# Shaping a nanobody against ribosomal protein bS20c

A helical surface that mixes leucines with serines and charged side chains poses a chemical problem: a binder must cover the greasy parts without burying polar groups unpartnered. Here that surface belongs to small ribosomal subunit protein bS20c, and the binder is a nanobody. All structures and outcomes are computer predictions, not measurements.

Target sequence: MANTKSSKKRIKTNKRNRIQNNSYKSLIKSHEKKHLSLIKSSSEQTSKGDEETSNSQALLRASFSSVVSQIDKAVKKNIIHKNTAIRKKTNLFKKTFPTVN

Starting nanobody: QVQLQESGGGLVQAGGSLKLSCTASGLTSPPTIMGWFRQIARKKREFVASIYDDGSSTNYLDSVKGRFIISRDDAKNTLYLQMNSLKPEDTAVYYCAALIALYTGSPDERGYYWGQGTQVTVSS

The predicted pose of the binder on its target:
């Protein structure tokens, strides 16, 4: 049974128009780019043990989880291969949580 | 510069509900992620909930899952937290926060912002 595409989809289409012409791959790439920019944002305050820094890291972890979820959905929908998803998640993780020097 | 204003705090009985709002001003684009934190007296602020700019990718502190609902309305630049089934342990100052993508800012851009906080008190 096909979903009703008329009235409900018009509201969703306006959101899609903001990111229109993007495939699922382009959407994932956009969110990856946004997340990488947040790494800079969360490290803006580098003071020792600063509560502000700890809380910005919590938002960064939440952002990472959201991007990972989108990547996993793309695998489930056969938009990207499982191996591609693993590579994307591994690279994102390394950039988000770099090895301590 | 981005500024965040919280509202909707107050006193409520255990089992009750409260809806917090946070309005962002000074935006050049929607914040990539927004969230709520809370500070219980004499403790560190703890993460409560976050929502991505797609309006649906959310994360919750385990102890509030199923009771709290975060949402955002980018047309109004407003973040919400619907708090249901409130418990005395939810008593805290609640803070709105946002992380902004730096690639769109000025030379002296800040990447993240906090509100002033709003008190939520849940009586037993």
């Amino acid at each position: 049974m096909a979903n009703t595409k008329s009235s409900k989809k018009r509201i969703k289409t306006n959101k899609r128009n903001r990111i229109q012409n993007n495939s699922y791959k382009s959407l994932i790439k956009s969110h990856e780019k946004k997340h990488l920019s947040l790494i800079k944002s969360s490290s803006e305050q580098t003071s020792k043990g600063d509560e502000e820094t700890s809380n910005s890291q919590a938002l960064l972890r939440a952002s990472f989880s959201s991007v990972v979820s989108q990547i996993d959905k793309a695998v489930k929908k056969n938009i990207i291969h499982k191996n591609t998803a693993i590579r994307k998640k591994t690279n994102l993780f390394k950039k988000t949580f770099p090895t301590v020097n | 510069q981005v500024q965040l204003q919280e509202s909707g705090g107050g006193l409520v009985q255990a089992g009750g509900s409260l809806k917090l709002s946070c309005t962002a001003s000074g935006l050049t684009s929607p914040p990539t992620i927004m969230g709520w934190f809370r500070q219980i007296a004499r403790k560190k602020r703890e993460f409560v909930a976050s929502i991505y700019d797609d309006g649906s990718s959310t994360n919750y502190l385990d102890s509030v899952k199923g009771r709290f609902i975060i949402s955002r309305d980018d047309a109004k630049n407003t973040l919400y937290l619907q708090m249901n089934s409130l418990k005395p342990e939810d008593t805290a100052v609640y803070y709105c926060a946002a992380l902004i993508a730096l690639y769109t800012g000025s030379p002296d851009e800040r990447g993240y912002y906090w509100g002033q906080g709003t008190q939520v008190t849940v009586s037993s």

Numbering is sequential along each chain, with no antibody scheme. Each trial makes swaps in the best nanobody so far, called the reference, and is compared with it.

## Trial 1

With D54P and Y103M, the nanobody is predicted to bind more weakly. Binder Asp54 in CDR2 only grazes target His31, Tyr103 in CDR3 has no consistent partner, and the variant cannot be placed reliably. The contacts offer little explanation, though proline may restrict the loop.

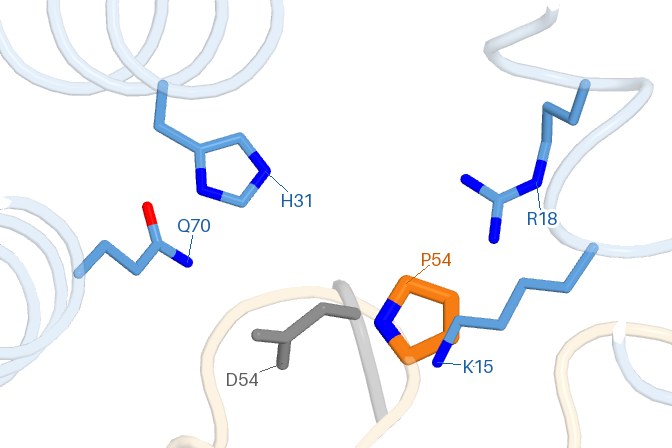
D54P (old side chain gray, new orange), overlaid on the reference pose near target Arg18, His31 and Gln70 (blue). Each close-up shows one of several predicted models, with close polar atoms joined by dashes; the text goes by what most predictions agree on, which may be fewer bonds.

## Trial 2

S57G and D108G make the modelled interaction stronger. Binder Ser57 in CDR2 has no stable contact, whereas Gly57 hydrogen-bonds through its backbone to target Ser66. Binder Ser56 gains a bond to target His31, and Ala101 meets target Ser37, though Tyr112 leaves target Glu52. Glycine may let CDR2 settle closer, but D108G in CDR3 could contribute despite lacking steady contacts. This pair becomes the reference.

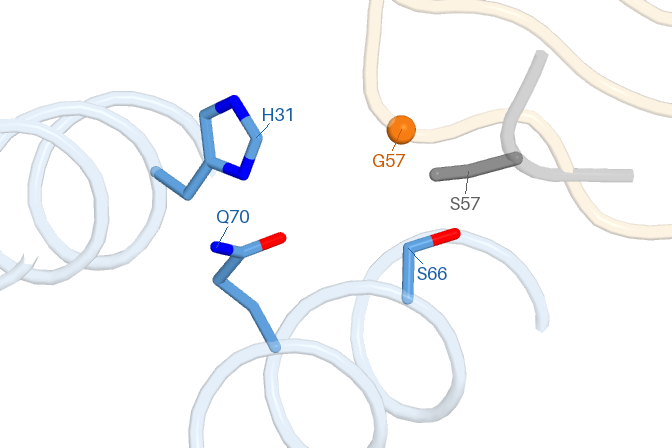
S57G beside target His31, Ser66 and Gln70.

## Trial 3

G57S with Y103W is expected to reduce affinity. The restored serine bonds to target Gln70 instead of Ser66, and binder Ser56 loses target His31. Binder Tyr103 rests on target Ser37 in the reference, while the larger tryptophan finds no lasting partner. Either loss could matter.

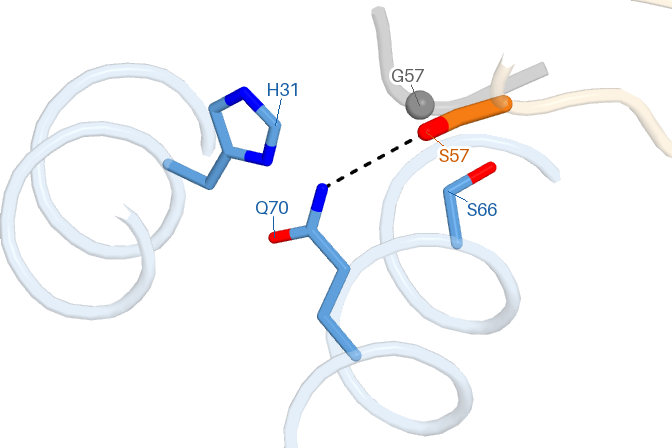
G57S with target His31, Ser66 and Gln70.

## Trial 4

The modelled interaction gets weaker with I33L and A101Q. Binder Ile33 in CDR1 lies against target Leu38, Leu59 and Ser63; leucine keeps only the nonpolar partners. In CDR3, Gln101 hydrogen-bonds to target Ser37 but gives up alanine's contact with Leu38. Nonpolar fit may count for more here than an added bond.

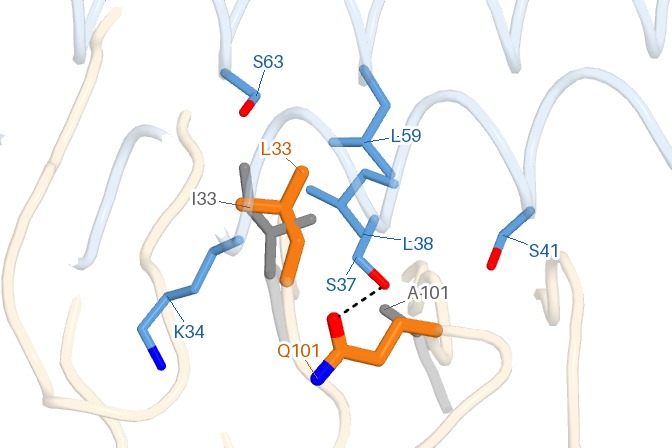
I33L and A101Q among target Ser37, Leu38, Leu59 and Ser63.

## Trial 5

The I33V and A101L variant is predicted to bind much more weakly. No dependable pose emerges. Both positions border target Leu38 in the reference, so shortening one side chain while enlarging the other may spoil the fit, even though both stay nonpolar.

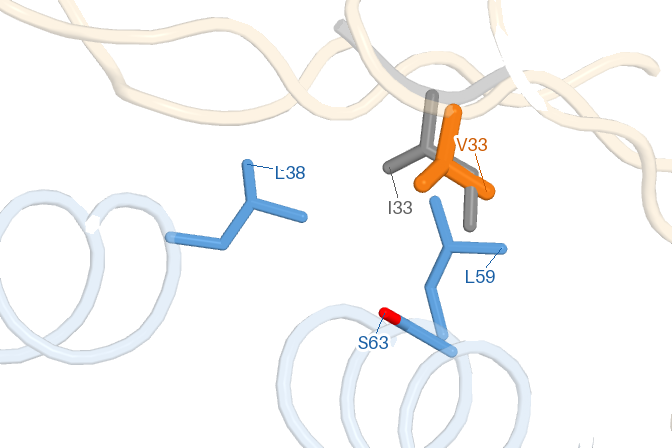
I33V near target Leu38, Leu59 and Ser63.

## Trial 6

I33H and M34I are expected to reduce affinity. Binder His33 keeps isoleucine's partners, adds target Ala62 and bonds to the backbone of target Leu59. Its CDR1 neighbor at 34 only brushes that leucine, before and after. Added contacts do not explain a loss, but burying a polar ring among leucines may be costly.

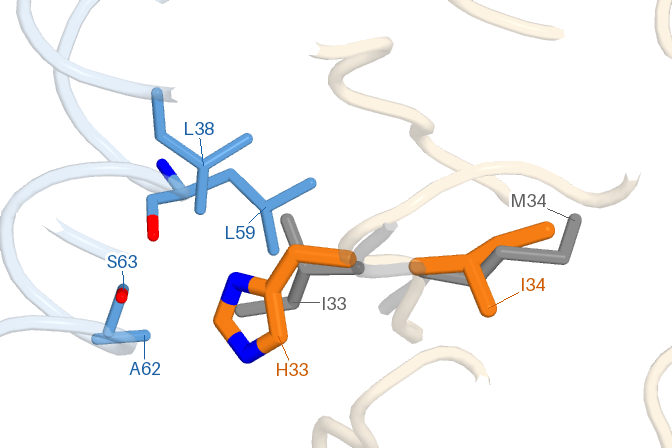
I33H amid target Leu38, Leu59, Ala62 and Ser63.

## Trial 7

L99I and Y112I, both in CDR3, make the modelled interaction far weaker. In the reference, binder Leu99 fits among target Leu38, Ser41, Ser42 and Leu59, while Tyr112 covers target Ser56 and Leu59 and bonds to nearby backbone. The variant's placement is uncertain. Isoleucine branches near the backbone and may reproduce neither leucine's reach nor the ring's flat face.

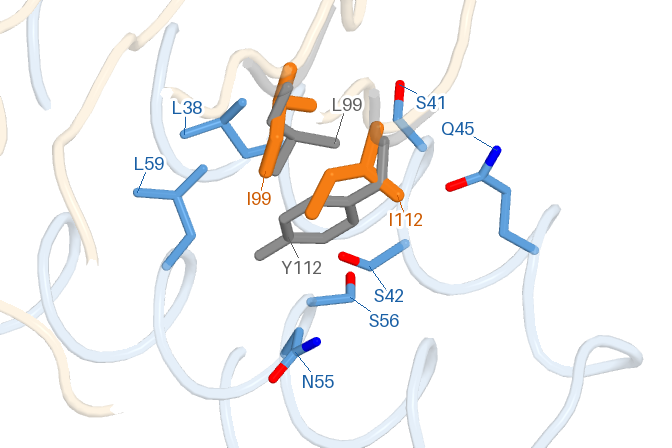
L99I and Y112I with target Leu38, Ser41, Ser56 and Leu59.

## Trial 8

With G57S and Y103P, binding is predicted to be weaker. Binder Ser57 now engages target His31 rather than Ser66, and Ser56 again loses its bond to that histidine. Pro103 and Ala101 both lose touch with target Ser37. The echo of trial 3 is consistent with a preference for Gly57, but Tyr103 is replaced both times.

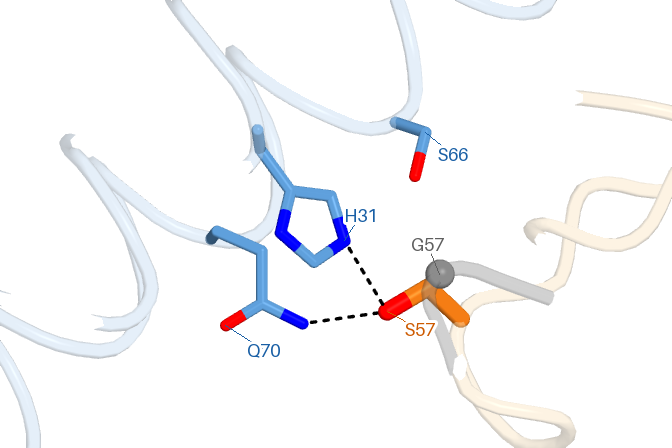
G57S next to target His31, Ser66 and Gln70.

## Trial 9

Y52N and S56L in CDR2 are expected to reduce affinity sharply. Binder Tyr52 normally spans target His31, Lys34, Ser63 and Ser66 and hydrogen-bonds to Ser63. The variant has no trustworthy pose, but asparagine probably covers too little surface, and leucine lacks the hydroxyl that Ser56 can offer target His31.

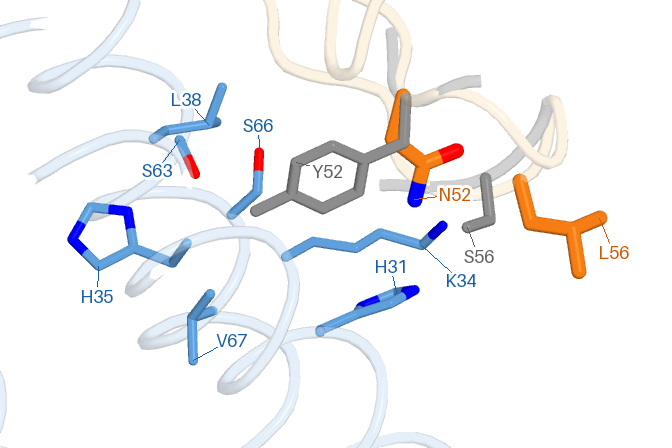
Y52N and S56L, overlaid on the reference pose near target His31, Lys34, Ser63 and Ser66.

## Trial 10

The modelled interaction gets much weaker with G57N and L99Y. The complex is too uncertain for its contacts to be read. Asparagine may disturb the backbone bond from binder Gly57 to target Ser66, and tyrosine may crowd Leu99's place between target Leu38 and Leu59.

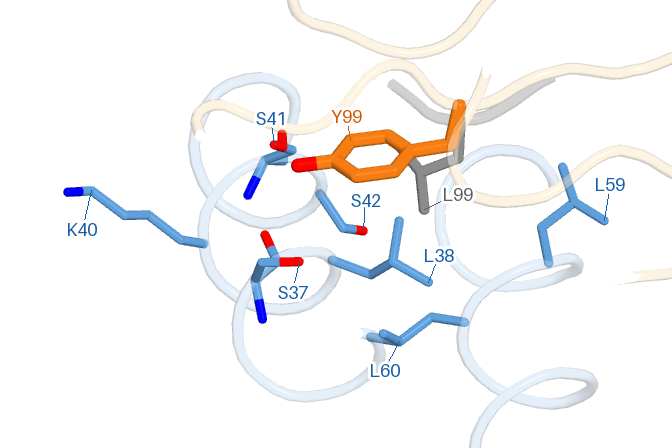
L99Y, overlaid on the reference pose near target Leu38, Ser41, Ser42 and Leu59.

## Trial 11

T32V and Y112F leave predicted affinity about the same. In CDR1, Val32 matches threonine's contacts with target Lys34 and Leu38. Binder Phe112 loses tyrosine's hydrogen bonds but lies along target Gln45, Asn55, Ser56 and Leu59, while framework Arg45 gains a salt bridge to target Glu51. The ring seems to matter more than its hydroxyl. Neither swap is kept.

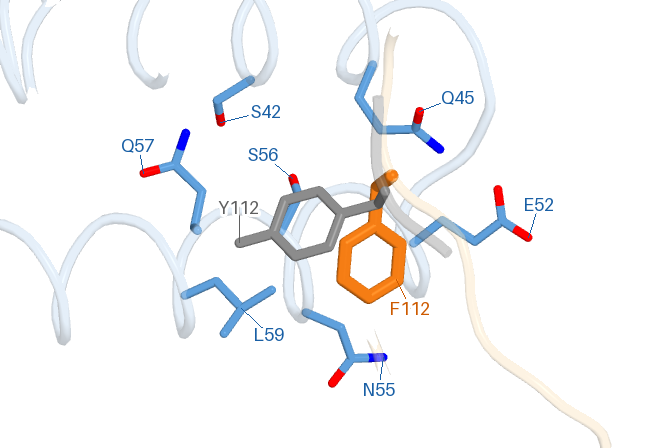
Y112F beside target Gln45, Asn55, Ser56 and Leu59.

## Trial 12

Given Y52W and Y112A, the nanobody is predicted to bind far more weakly. It adopts no convincing pose. Tryptophan may not fit Tyr52's place beside target Ser63, and alanine removes the ring covering target Ser56 and Leu59. Their effects cannot be separated.

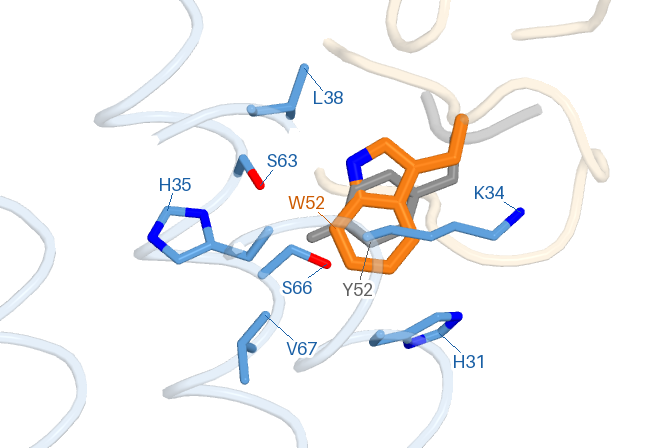
Y52W with target His31, Lys34, Ser63 and Ser66.

## Trial 13

T32I and Y52H are expected to reduce affinity greatly. Binder Ile32 retains target Lys34 and Leu38. His52 still bonds to target Ser63 but no longer reaches His31, Lys34 or Ser66. Since asparagine and tryptophan also appear in much weaker predictions, tyrosine's particular size and polarity may suit this spot.

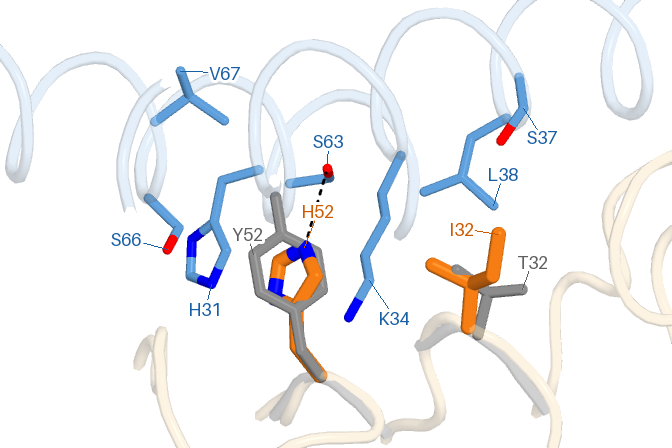
T32I and Y52H among target His31, Lys34, Leu38 and Ser63.

## Trial 14

G111S and Y112F make the modelled interaction stronger. In CDR3, Gly111 merely skims target Ser41 and Gln45, whereas serine presses against Ser41 and hydrogen-bonds to both. Binder Phe112 trades tyrosine's bonds for contact along target Glu52, Asn55, Ser56 and Leu59, and Arg110 forms a salt bridge with Glu52. Trial 11 hints that Ser111 drives the gain, though its second swap blurs the comparison. Both swaps enter the reference.

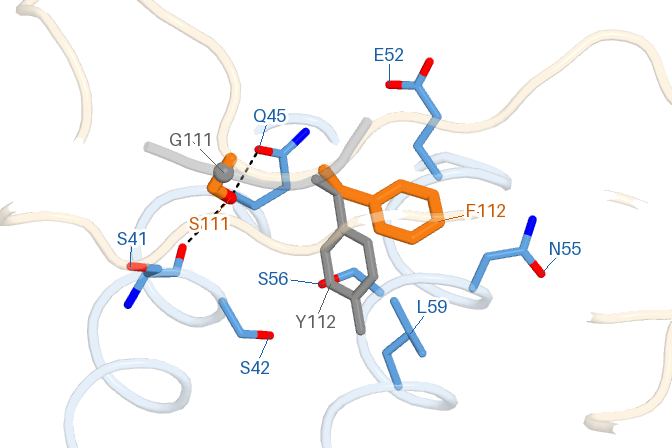
G111S and Y112F with target Ser41, Gln45, Glu52 and Leu59.

## Trial 15

The D53Y and R110L variant is predicted to bind much more weakly. Its orientation is unresolved, but both swaps remove a charge that is paired in the reference: CDR2 Asp53 with target Lys34, and CDR3 Arg110 with target Glu52. Losing either salt bridge could be responsible.

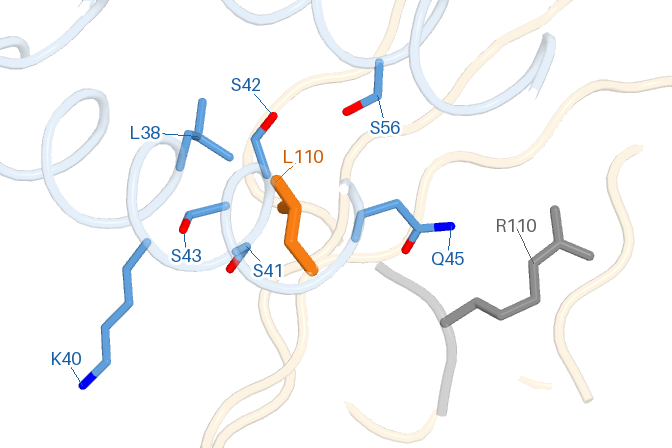
R110L, overlaid on the reference pose near target Ser41, Ser42 and Gln45.

## Trial 16

I33V and L102F are expected to reduce affinity substantially. Binder Val33 keeps target Leu38 but falls short of Ser63. In CDR3, Phe102 preserves the backbone bond to target Ser41 but loses leucine's snug contact with it. Both changes suggest a looser fit.

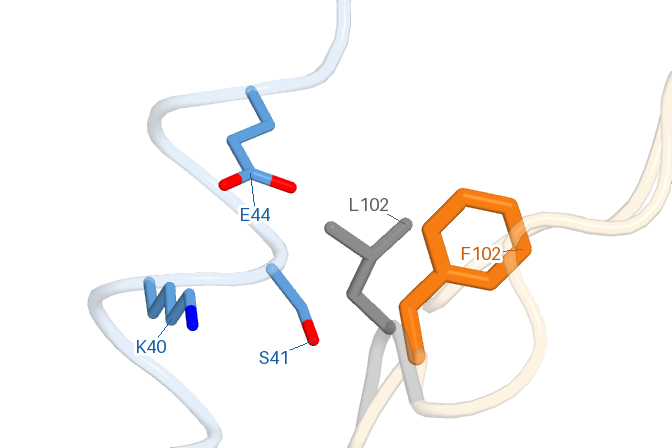
L102F near target Lys40, Ser41 and Glu44.

## Trial 17

With G105Y and S111A, the nanobody is predicted to bind more tightly. In CDR3, Gly105 has no regular partner, and tyrosine only just reaches target Glu44. Binder Ala111 stays against target Ser41 while shedding serine's hydrogen bonds. The contacts do not explain the gain, but they suggest a small side chain suffices at 111. Both swaps are kept.

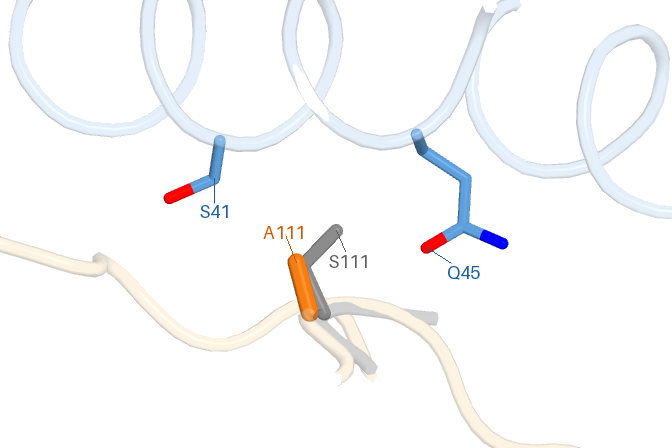
S111A beside target Ser41 and Gln45.

## The resulting design

The trial 17 nanobody is the best overall, carrying S57G, G105Y, D108G, G111A and Y112F. It is predicted to bind far more tightly than the start, with moderate confidence in the modelled interface.

Final sequence: QVQLQESGGGLVQAGGSLKLSCTASGLTSPPTIMGWFRQIARKKREFVASIYDDGSGTNYLDSVKGRFIISRDDAKNTLYLQMNSLKPEDTAVYYCAALIALYTYSPGERAFYWGQGTQVTVSS

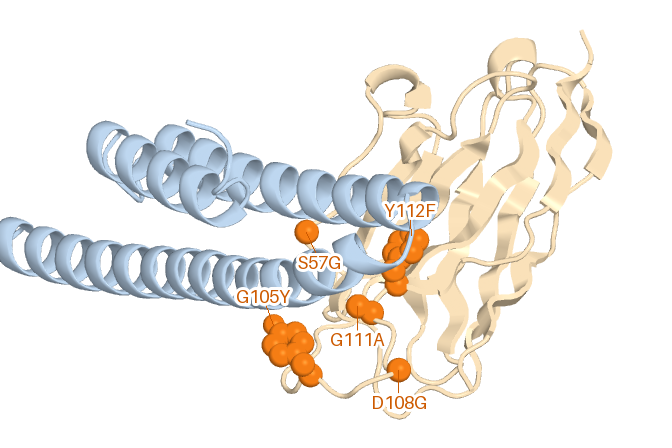
The final complex, with the target pale blue, the binder pale orange and side chains that differ from the start as orange spheres.

## What this target wants

The predictions favor a nonpolar center, with binder Ile33 and Leu99 against target Leu38, flanked by aromatic rings: Tyr52 by target His31, Lys34 and Ser63, and phenylalanine or tyrosine at 112 over target Ser56 and Leu59. Around these, they favor binder Asp53 and Arg110 opposite target Lys34 and Glu52, Gly57 near target Ser66, and alanine or serine at 111 against target Ser41.

They disfavor reshaping binder positions 33, 52 and 99, enlarging Ala101 or Leu102, removing the ring at 112, and dropping the paired charges. Because every swap comes with a partner, these preferences are inferences. Across the trials, extra hydrogen bonds alone are a poor guide to predicted affinity.